The chemical problem at this site on bacterial small ribosomal subunit protein uS17 was how to cover exposed hydrophobic and aromatic side chains on β-strands while also satisfying backbone hydrogen-bonding groups and nearby lysines and arginines. All structures and binding effects here were predicted by a model, and none was measured.

Target sequence: MTAEISSKLHHRVIGIVVSHKPQKTAVVKVVNQIVHPKYKKRYTIYSKYSAHDPNNICKEGDKVEIIPSKPFSKTKRFAVVRVIE

Starting minibinder, 73 residues: SKELIMDVREFARMVAENMPYGSIDMREQGLWYADKFLDDIGVEDDDERYELRRIFMRKFMLLMKEKAAEHHQ

This is the structural model for those sequences.
């Protein structure tokens, strides 16, 4: 098991493409849920990521997997790995 | 109060643990969750909210920056 591939797999992120307006760039919304143990309140944690999509394999609405990559720009620090069914 | 400060810092940790590093809206989302939490626990005084929001954001941003730094070994 190579260390480079394994370390990238630790940071795999799954989300929904909410914008693909720039060519080769997908904005992906990631959703996680937490429950505060003391106050018993549920919080839905949203975040957005700018991901490189060099072959334009995804479109708005697709569920995708993205991974960290070297920066393509000041904000684009992820790359699209695949579209999830 | 000291108990509220600890509760705020704990919530900042919970949010940071469930938000992958490198998001483009991290600061905006942090502020939103800070305010949401303060609403939920009943903090209405503007001065107290301002102080607790600052405490949340300091802890949240520190944790997110530490995660990003660990990725660049």
């Amino acid at each position: 098991m190579t260390a480079e591939i394994s370390s990238k797999l630790h940071h795999r992120v799954i989300g929904i493409v909410v914008s693909h307006k720039p060519q080769k760039t997908a904005v992906v919304k990631v959703v996680n849920q937490i429950v505060h143990p003391k106050y018993k309140k549920r919080y839905t944690i949203y975040s957005k990521y700018s991901a490189h999509d060099p072959n334009n394999i995804c479109k708005e609405g697709d569920k995708v997997e993205i991974i960290p990559s070297k920066p393509f720009s000041k904000t684009k620090r992820f790359a699209v790995v695949r579209v999830i069914e | 109060s000291k108990e509220l400060i600890m509760d705020v810092r704990e919530f900042a940790r919970m949010v940071a643990e469930n938000m992958p590093y490198g998001s483009i809206d991290m600061r905006e989302q942090g502020l939103w969750y800070a305010d949401k939490f303060l609403d939920d626990i009943g903090v209405e005084d503007d001065d107290e909210r301002y102080e607790l929001r600052r405490i949340f954001m300091r802890k949240f941003m520190l944790l997110m920056k530490e995660k990003a730094a660990e990725h660049h070994q």

The binder's first two helices lay against the target's stretch from N32 to Y46, the loop between them ran along target S47 to Y49, and helix 3 reached target H11. Each variant was made from the best design so far, called the template.

The K36H variant, in helix 2, lost predicted binding strength against the template. The lysine had rested on target Y43, whereas histidine found no steady partner. Binder P20, Y21 and H71 also lost contacts, so the cost may have extended beyond the swapped residue.

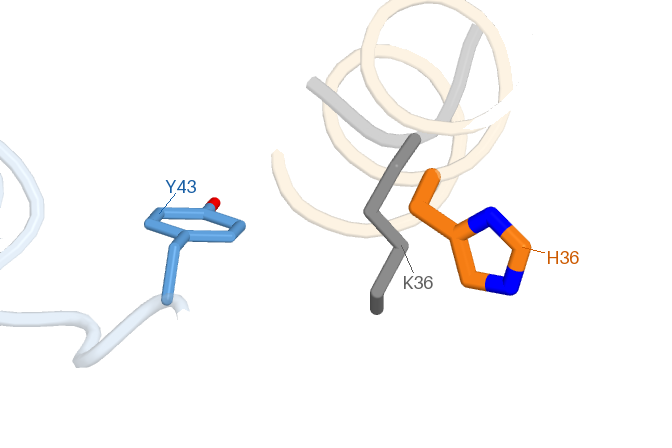
K36H beside target Y43, with the old side chain in gray, the new one in orange and the target in blue. Dashes in these pictures mark polar contacts in a single prediction; the discussion ignores those that don't recur across predictions.

With D7N, Y33A and F37Y included, the binder was predicted to track the template closely. In helix 1, N7 gave up the salt bridge to target K38 and the hydrogen bond to Y39. In helix 2, A33 lost hydrogen bonds to the backbone of target T44 and Y46, while Y37 traded target Y39 for Y43. The contacts did not explain why these losses cost so little, and the swaps were dropped.

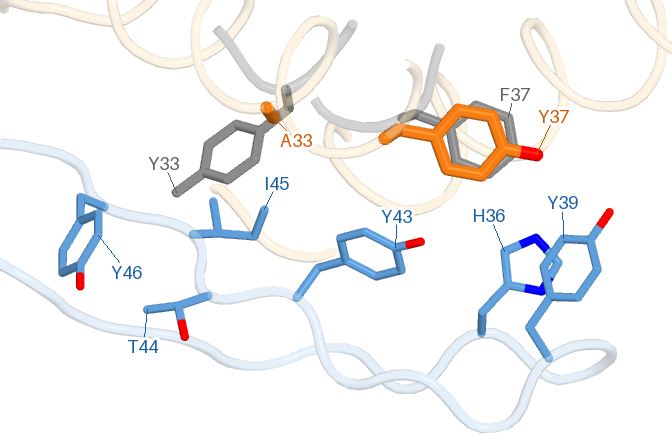
F37Y and Y33A with target H36, Y39 and Y43 to Y46.

Predicted binding after the loop swap S23A was stronger, and this became the template. Both side chains lay against target Y49. Removing the hydroxyl plausibly lowered the cost of stripping water from this position next to an aromatic ring.

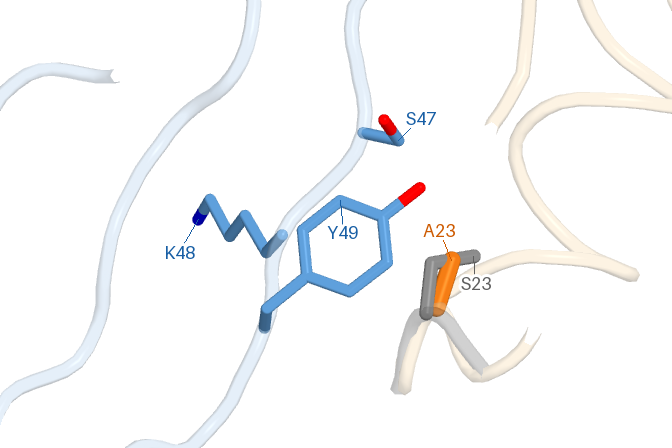
S23A with target S47, K48 and Y49.

The Y33L variant gained a great deal of modelled strength and was carried forward. Tyrosine had touched target T44 and I45 and hydrogen-bonded to the strand's backbone, while leucine kept only the I45 contact. A compact aliphatic group probably fitted that isoleucine better, and hydrogen bonds can be worth little when water makes them equally well.

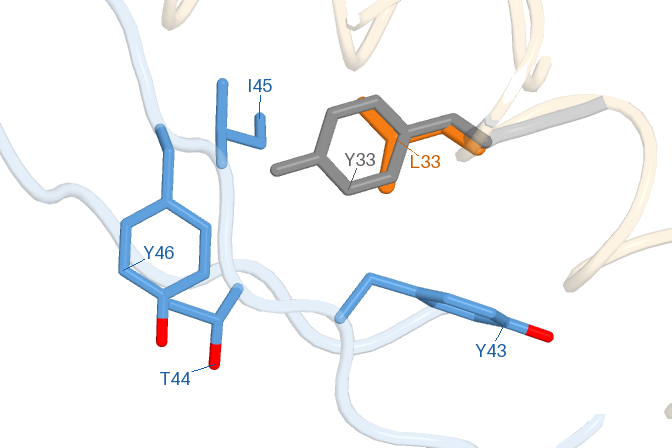
Y33L with target Y43, T44, I45 and Y46.

With F11Y in helix 1, the binder was expected to match the template, which stayed unchanged. The ring still met target H36 and Y43 and now also reached I34, to no evident benefit.

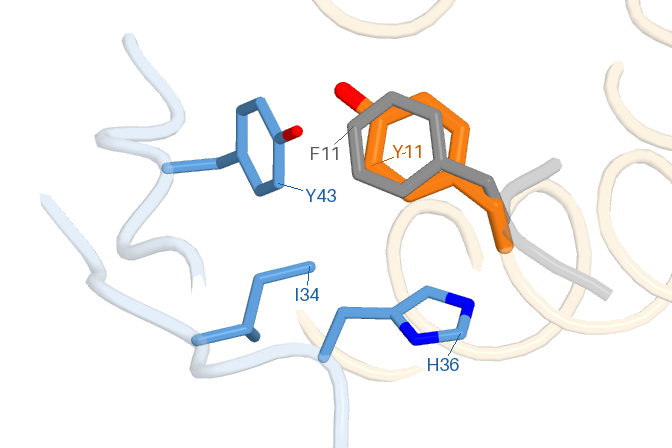
F11Y with target I34, H36 and Y43.

Computed binding after M19Y was far weaker. Like methionine, this loop tyrosine sat on target I45 and S47, but binder V15 lost target I45, binder N18 lost its backbone hydrogen bond to target N32, and binder P20 left target V13. The rigid ring seemed to displace neighbors that a flexible chain had accommodated.

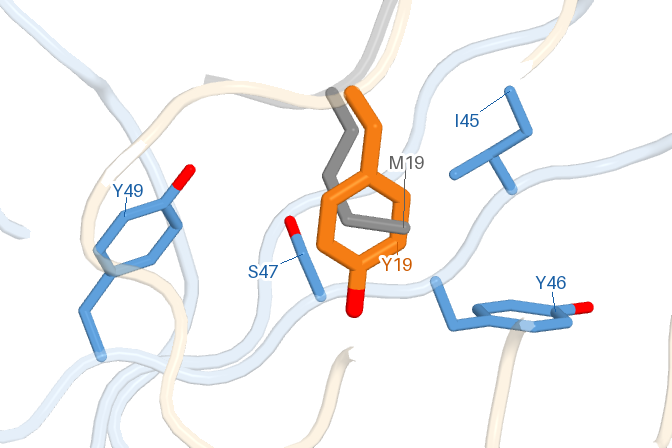
M19Y with target I45, Y46, S47 and Y49.

The variant combining N18D, L33W and K36V lost much of the template's predicted strength. D18 stayed on target I34 but lacked the backbone hydrogen bond to N32, W33 spread from target I45 onto Y46, and V36 only grazed target Y43. Helix 1 gained contacts as the loop shed others, and no single swap could be blamed.

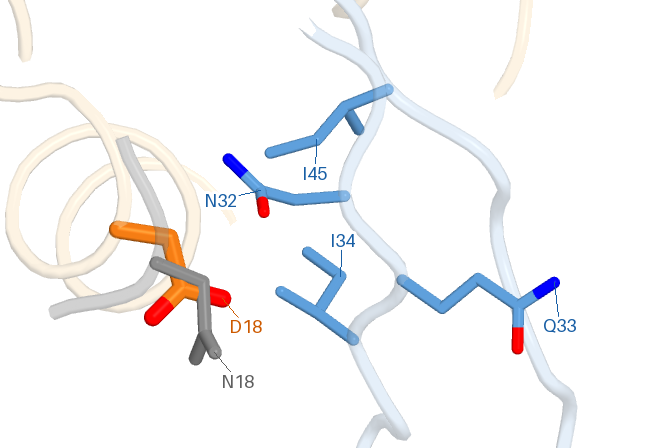
N18D with target N32, Q33, I34 and I45.

Carrying H71N in helix 3, the binder was predicted to stay level with the template. Histidine had touched and hydrogen-bonded to target H11, whereas asparagine merely brushed target K8. That peripheral contact appeared to matter little, though the template kept its histidine.

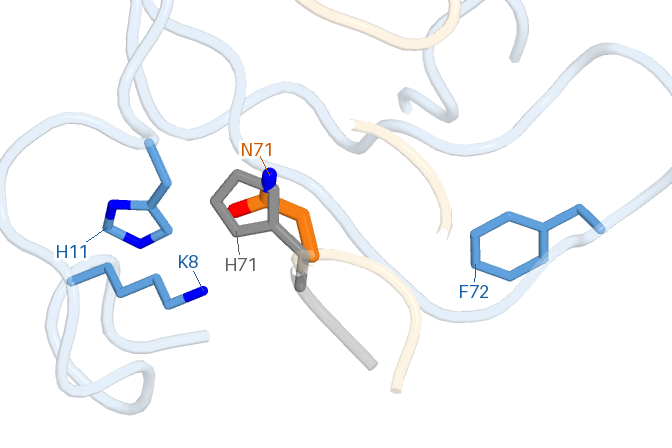
H71N with target K8, H11 and F72.

Modelled binding after V15W, P20E and A23L was much weaker, and the binder shifted on the target. W15 reached beyond target I45 to N32, I34 and Y43, E20 lost target V13, and L23 remained on target Y49. The salt bridge from binder E3 to target K38 also broke. Added bulk, a charge beside a hydrophobic patch, or both could have been responsible.

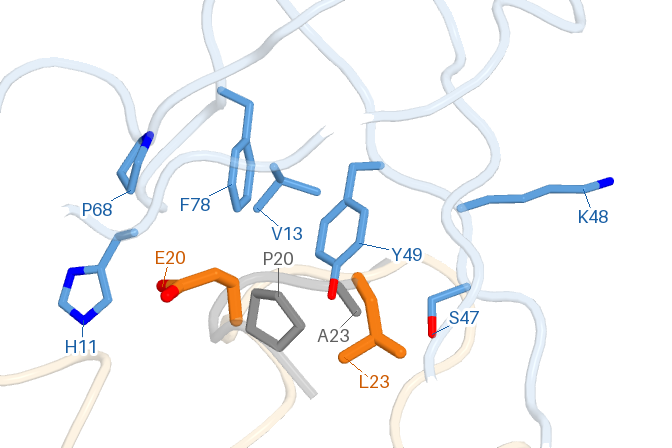
P20E and A23L with target V13, Y49, F78 and nearby residues.

The D7E, A23S and K36R variant kept the template's predicted strength without replacing it. E7 preserved the salt bridge to target K38 but not the hydrogen bond to Y39, S23 touched target S47 and Y49, and R36 only skimmed target R42 and Y43. Restoring serine might have been expected to hurt, so the other swaps may have offset it, though the contacts did not show how.

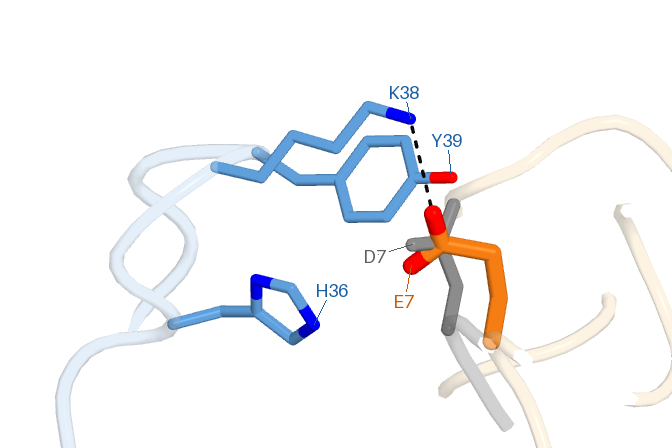
D7E with target H36, K38 and Y39.

With Y21F, W32R and A68E together, the binder was predicted to outbind the template, and all three were carried forward. F21 kept target P68 and added H11. Positions 32 and 68 had lacked steady partners. Now R32 in helix 2 hydrogen-bonded to the backbone of target T44 and lay on Y46, while E68 in helix 3 formed a salt bridge with target R77. Any of these could have contributed.

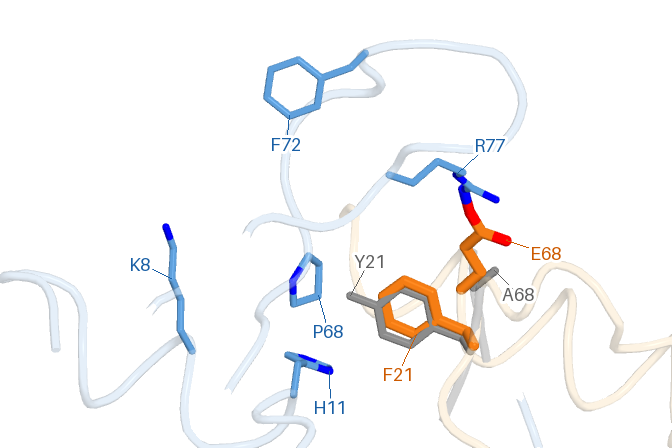
Y21F and A68E with target K8, H11, P68, F72 and R77.

Predicted binding after G22D was about the same, so glycine stayed. It had made only glancing contact with target Y49, R77 and F78, whereas aspartate formed a salt bridge with R77. That arginine already had binder E68 as a partner in the template, which may have left little to gain.

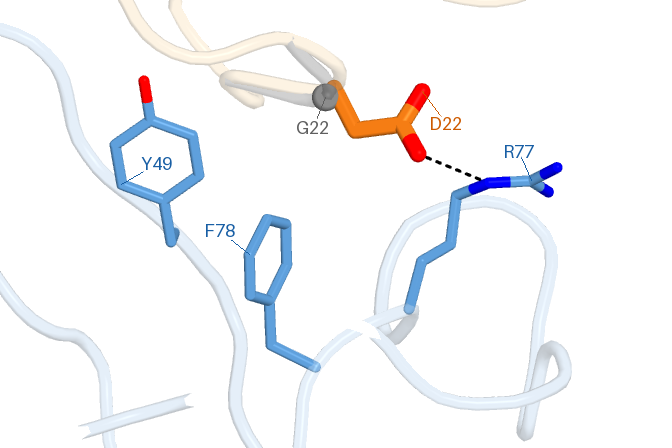
G22D with target Y49, R77 and F78.

The P20M variant held the template's computed strength and was not adopted. Methionine retained proline's contacts with target V13 and Y49 and added F78. Elsewhere, gains came with losses, including binder F21 and H71 leaving target H11, which suggested a roughly even trade.

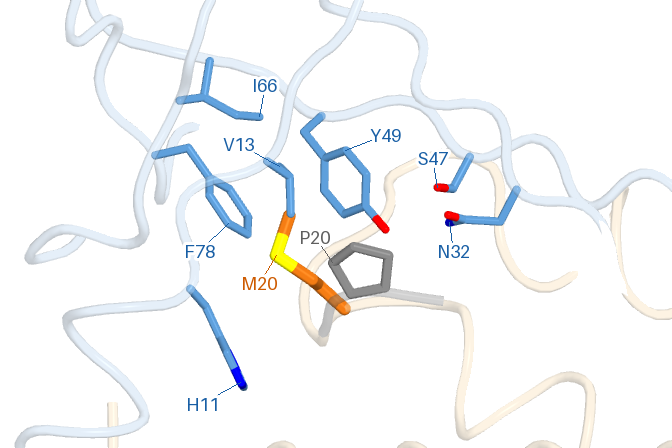
P20M with target V13, Y49, F78 and surrounding residues.

With A23F, the binder was expected to underperform the template by a wide margin. Phenylalanine touched target S47 and Y49 just as alanine had, but binder V15 came off target I45 and binder F21 off target H11. The ring was probably too large to let the loop sit properly against the strand.

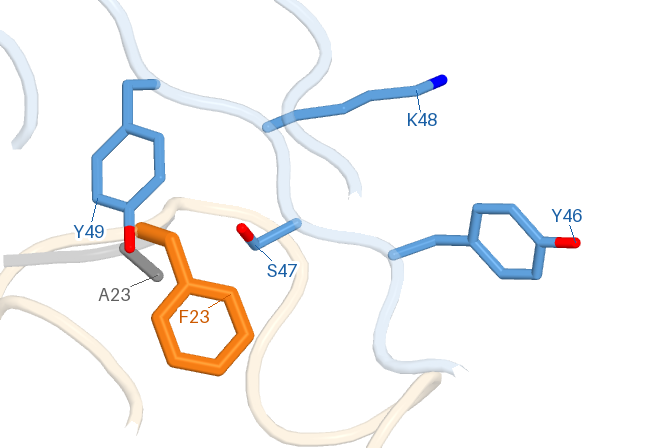
A23F with target Y46, S47, K48 and Y49.

Modelled binding after R32K was essentially unchanged, and arginine stayed. Lysine held neither the hydrogen bond to target T44 nor the contact with Y46. This suggested that the earlier three-swap gain owed more to binder F21, E68 or the removal of tryptophan than to arginine's own contacts.

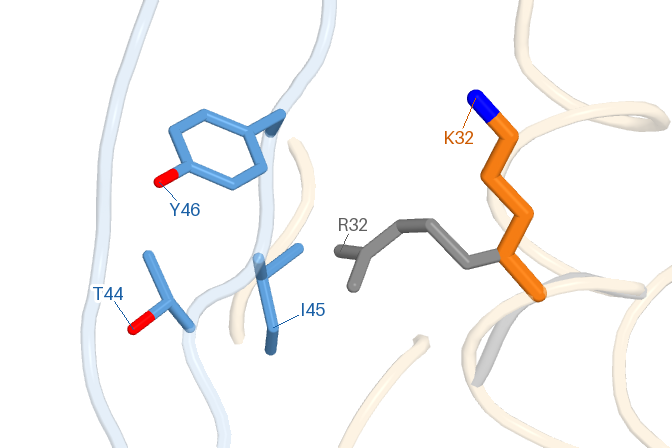
R32K with target T44, I45 and Y46.

The D40E variant, in helix 2, matched the template's predicted strength and was set aside. Both acids lay against target K41 and Y43, but the longer one exchanged a hydrogen bond to Y43 for a salt bridge with K41, apparently of similar value.

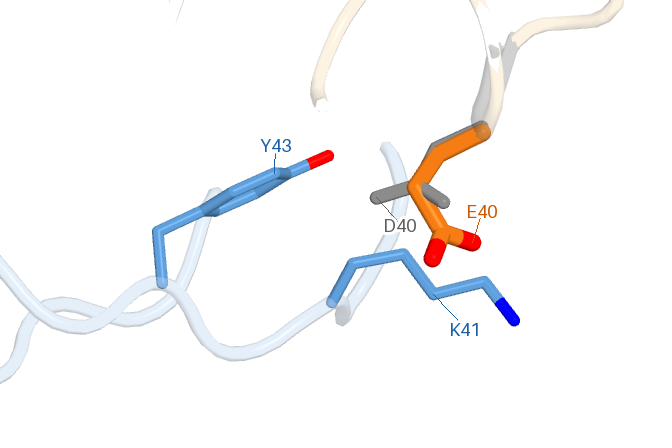
D40E with target K41 and Y43.

With M14I, A23I and I24F included, the binder was predicted to fall far short of the template. I14 lost target H36, and I23 put a branched side chain against target S47 and Y49. F24 still touched target K48 and T75 but lost the backbone-to-backbone hydrogen bond with K48. Disturbed pairing between loop and strand was a plausible cause, although the swaps were not separated.

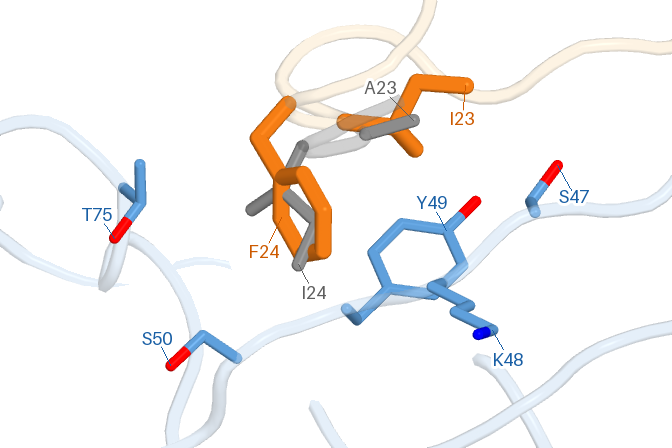
I24F and A23I with target S47 to S50 and T75.

The best design overall carried Y21F, S23A, W32R, Y33L and A68E. It was predicted to bind far better than the start, with a confidently modelled interface.

Final sequence: SKELIMDVREFARMVAENMPFGAIDMREQGLRLADKFLDDIGVEDDDERYELRRIFMRKFMLLMKEKEAEHHQ

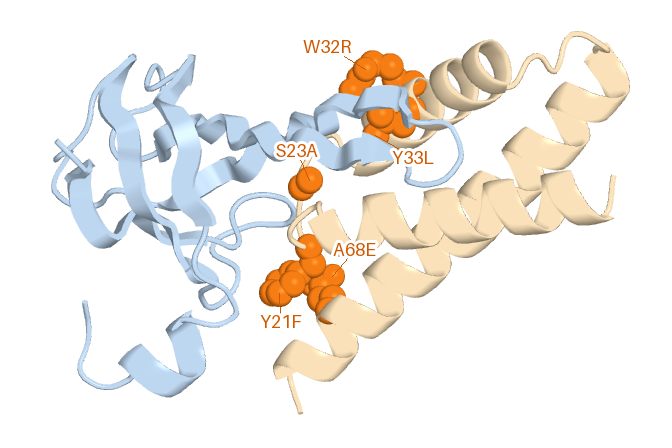
The final complex, with the target in pale blue, the binder in pale orange and side chains that differ from the start as orange spheres.

Taken together, the predictions favored close fit along the target's Y43 to Y49 strand over added bulk. The clearest preferences were leucine at binder position 33, against target I45, and alanine at binder position 23, against target S47 and Y49. Around them, binder V15 and the flexible M19 covered target I45, binder P20 met target V13, and binder I24 paired its backbone with target K48. Binder F11, M14 and F37 supplied hydrophobic cover for target I34, H36 and Y43.

At the edges, the favored design set acids opposite basic residues: binder E3 and D7 at target K38, binder D40 near target K41, and binder E68 at target R77. Binder F21 and E68 had support only as part of a combined change, and further salt bridges brought no clear gain. The predictions argued against large rings at binder positions 19 and 23, histidine in place of binder K36, and combinations that disturbed the backbone hydrogen bonds to target N32 or K48.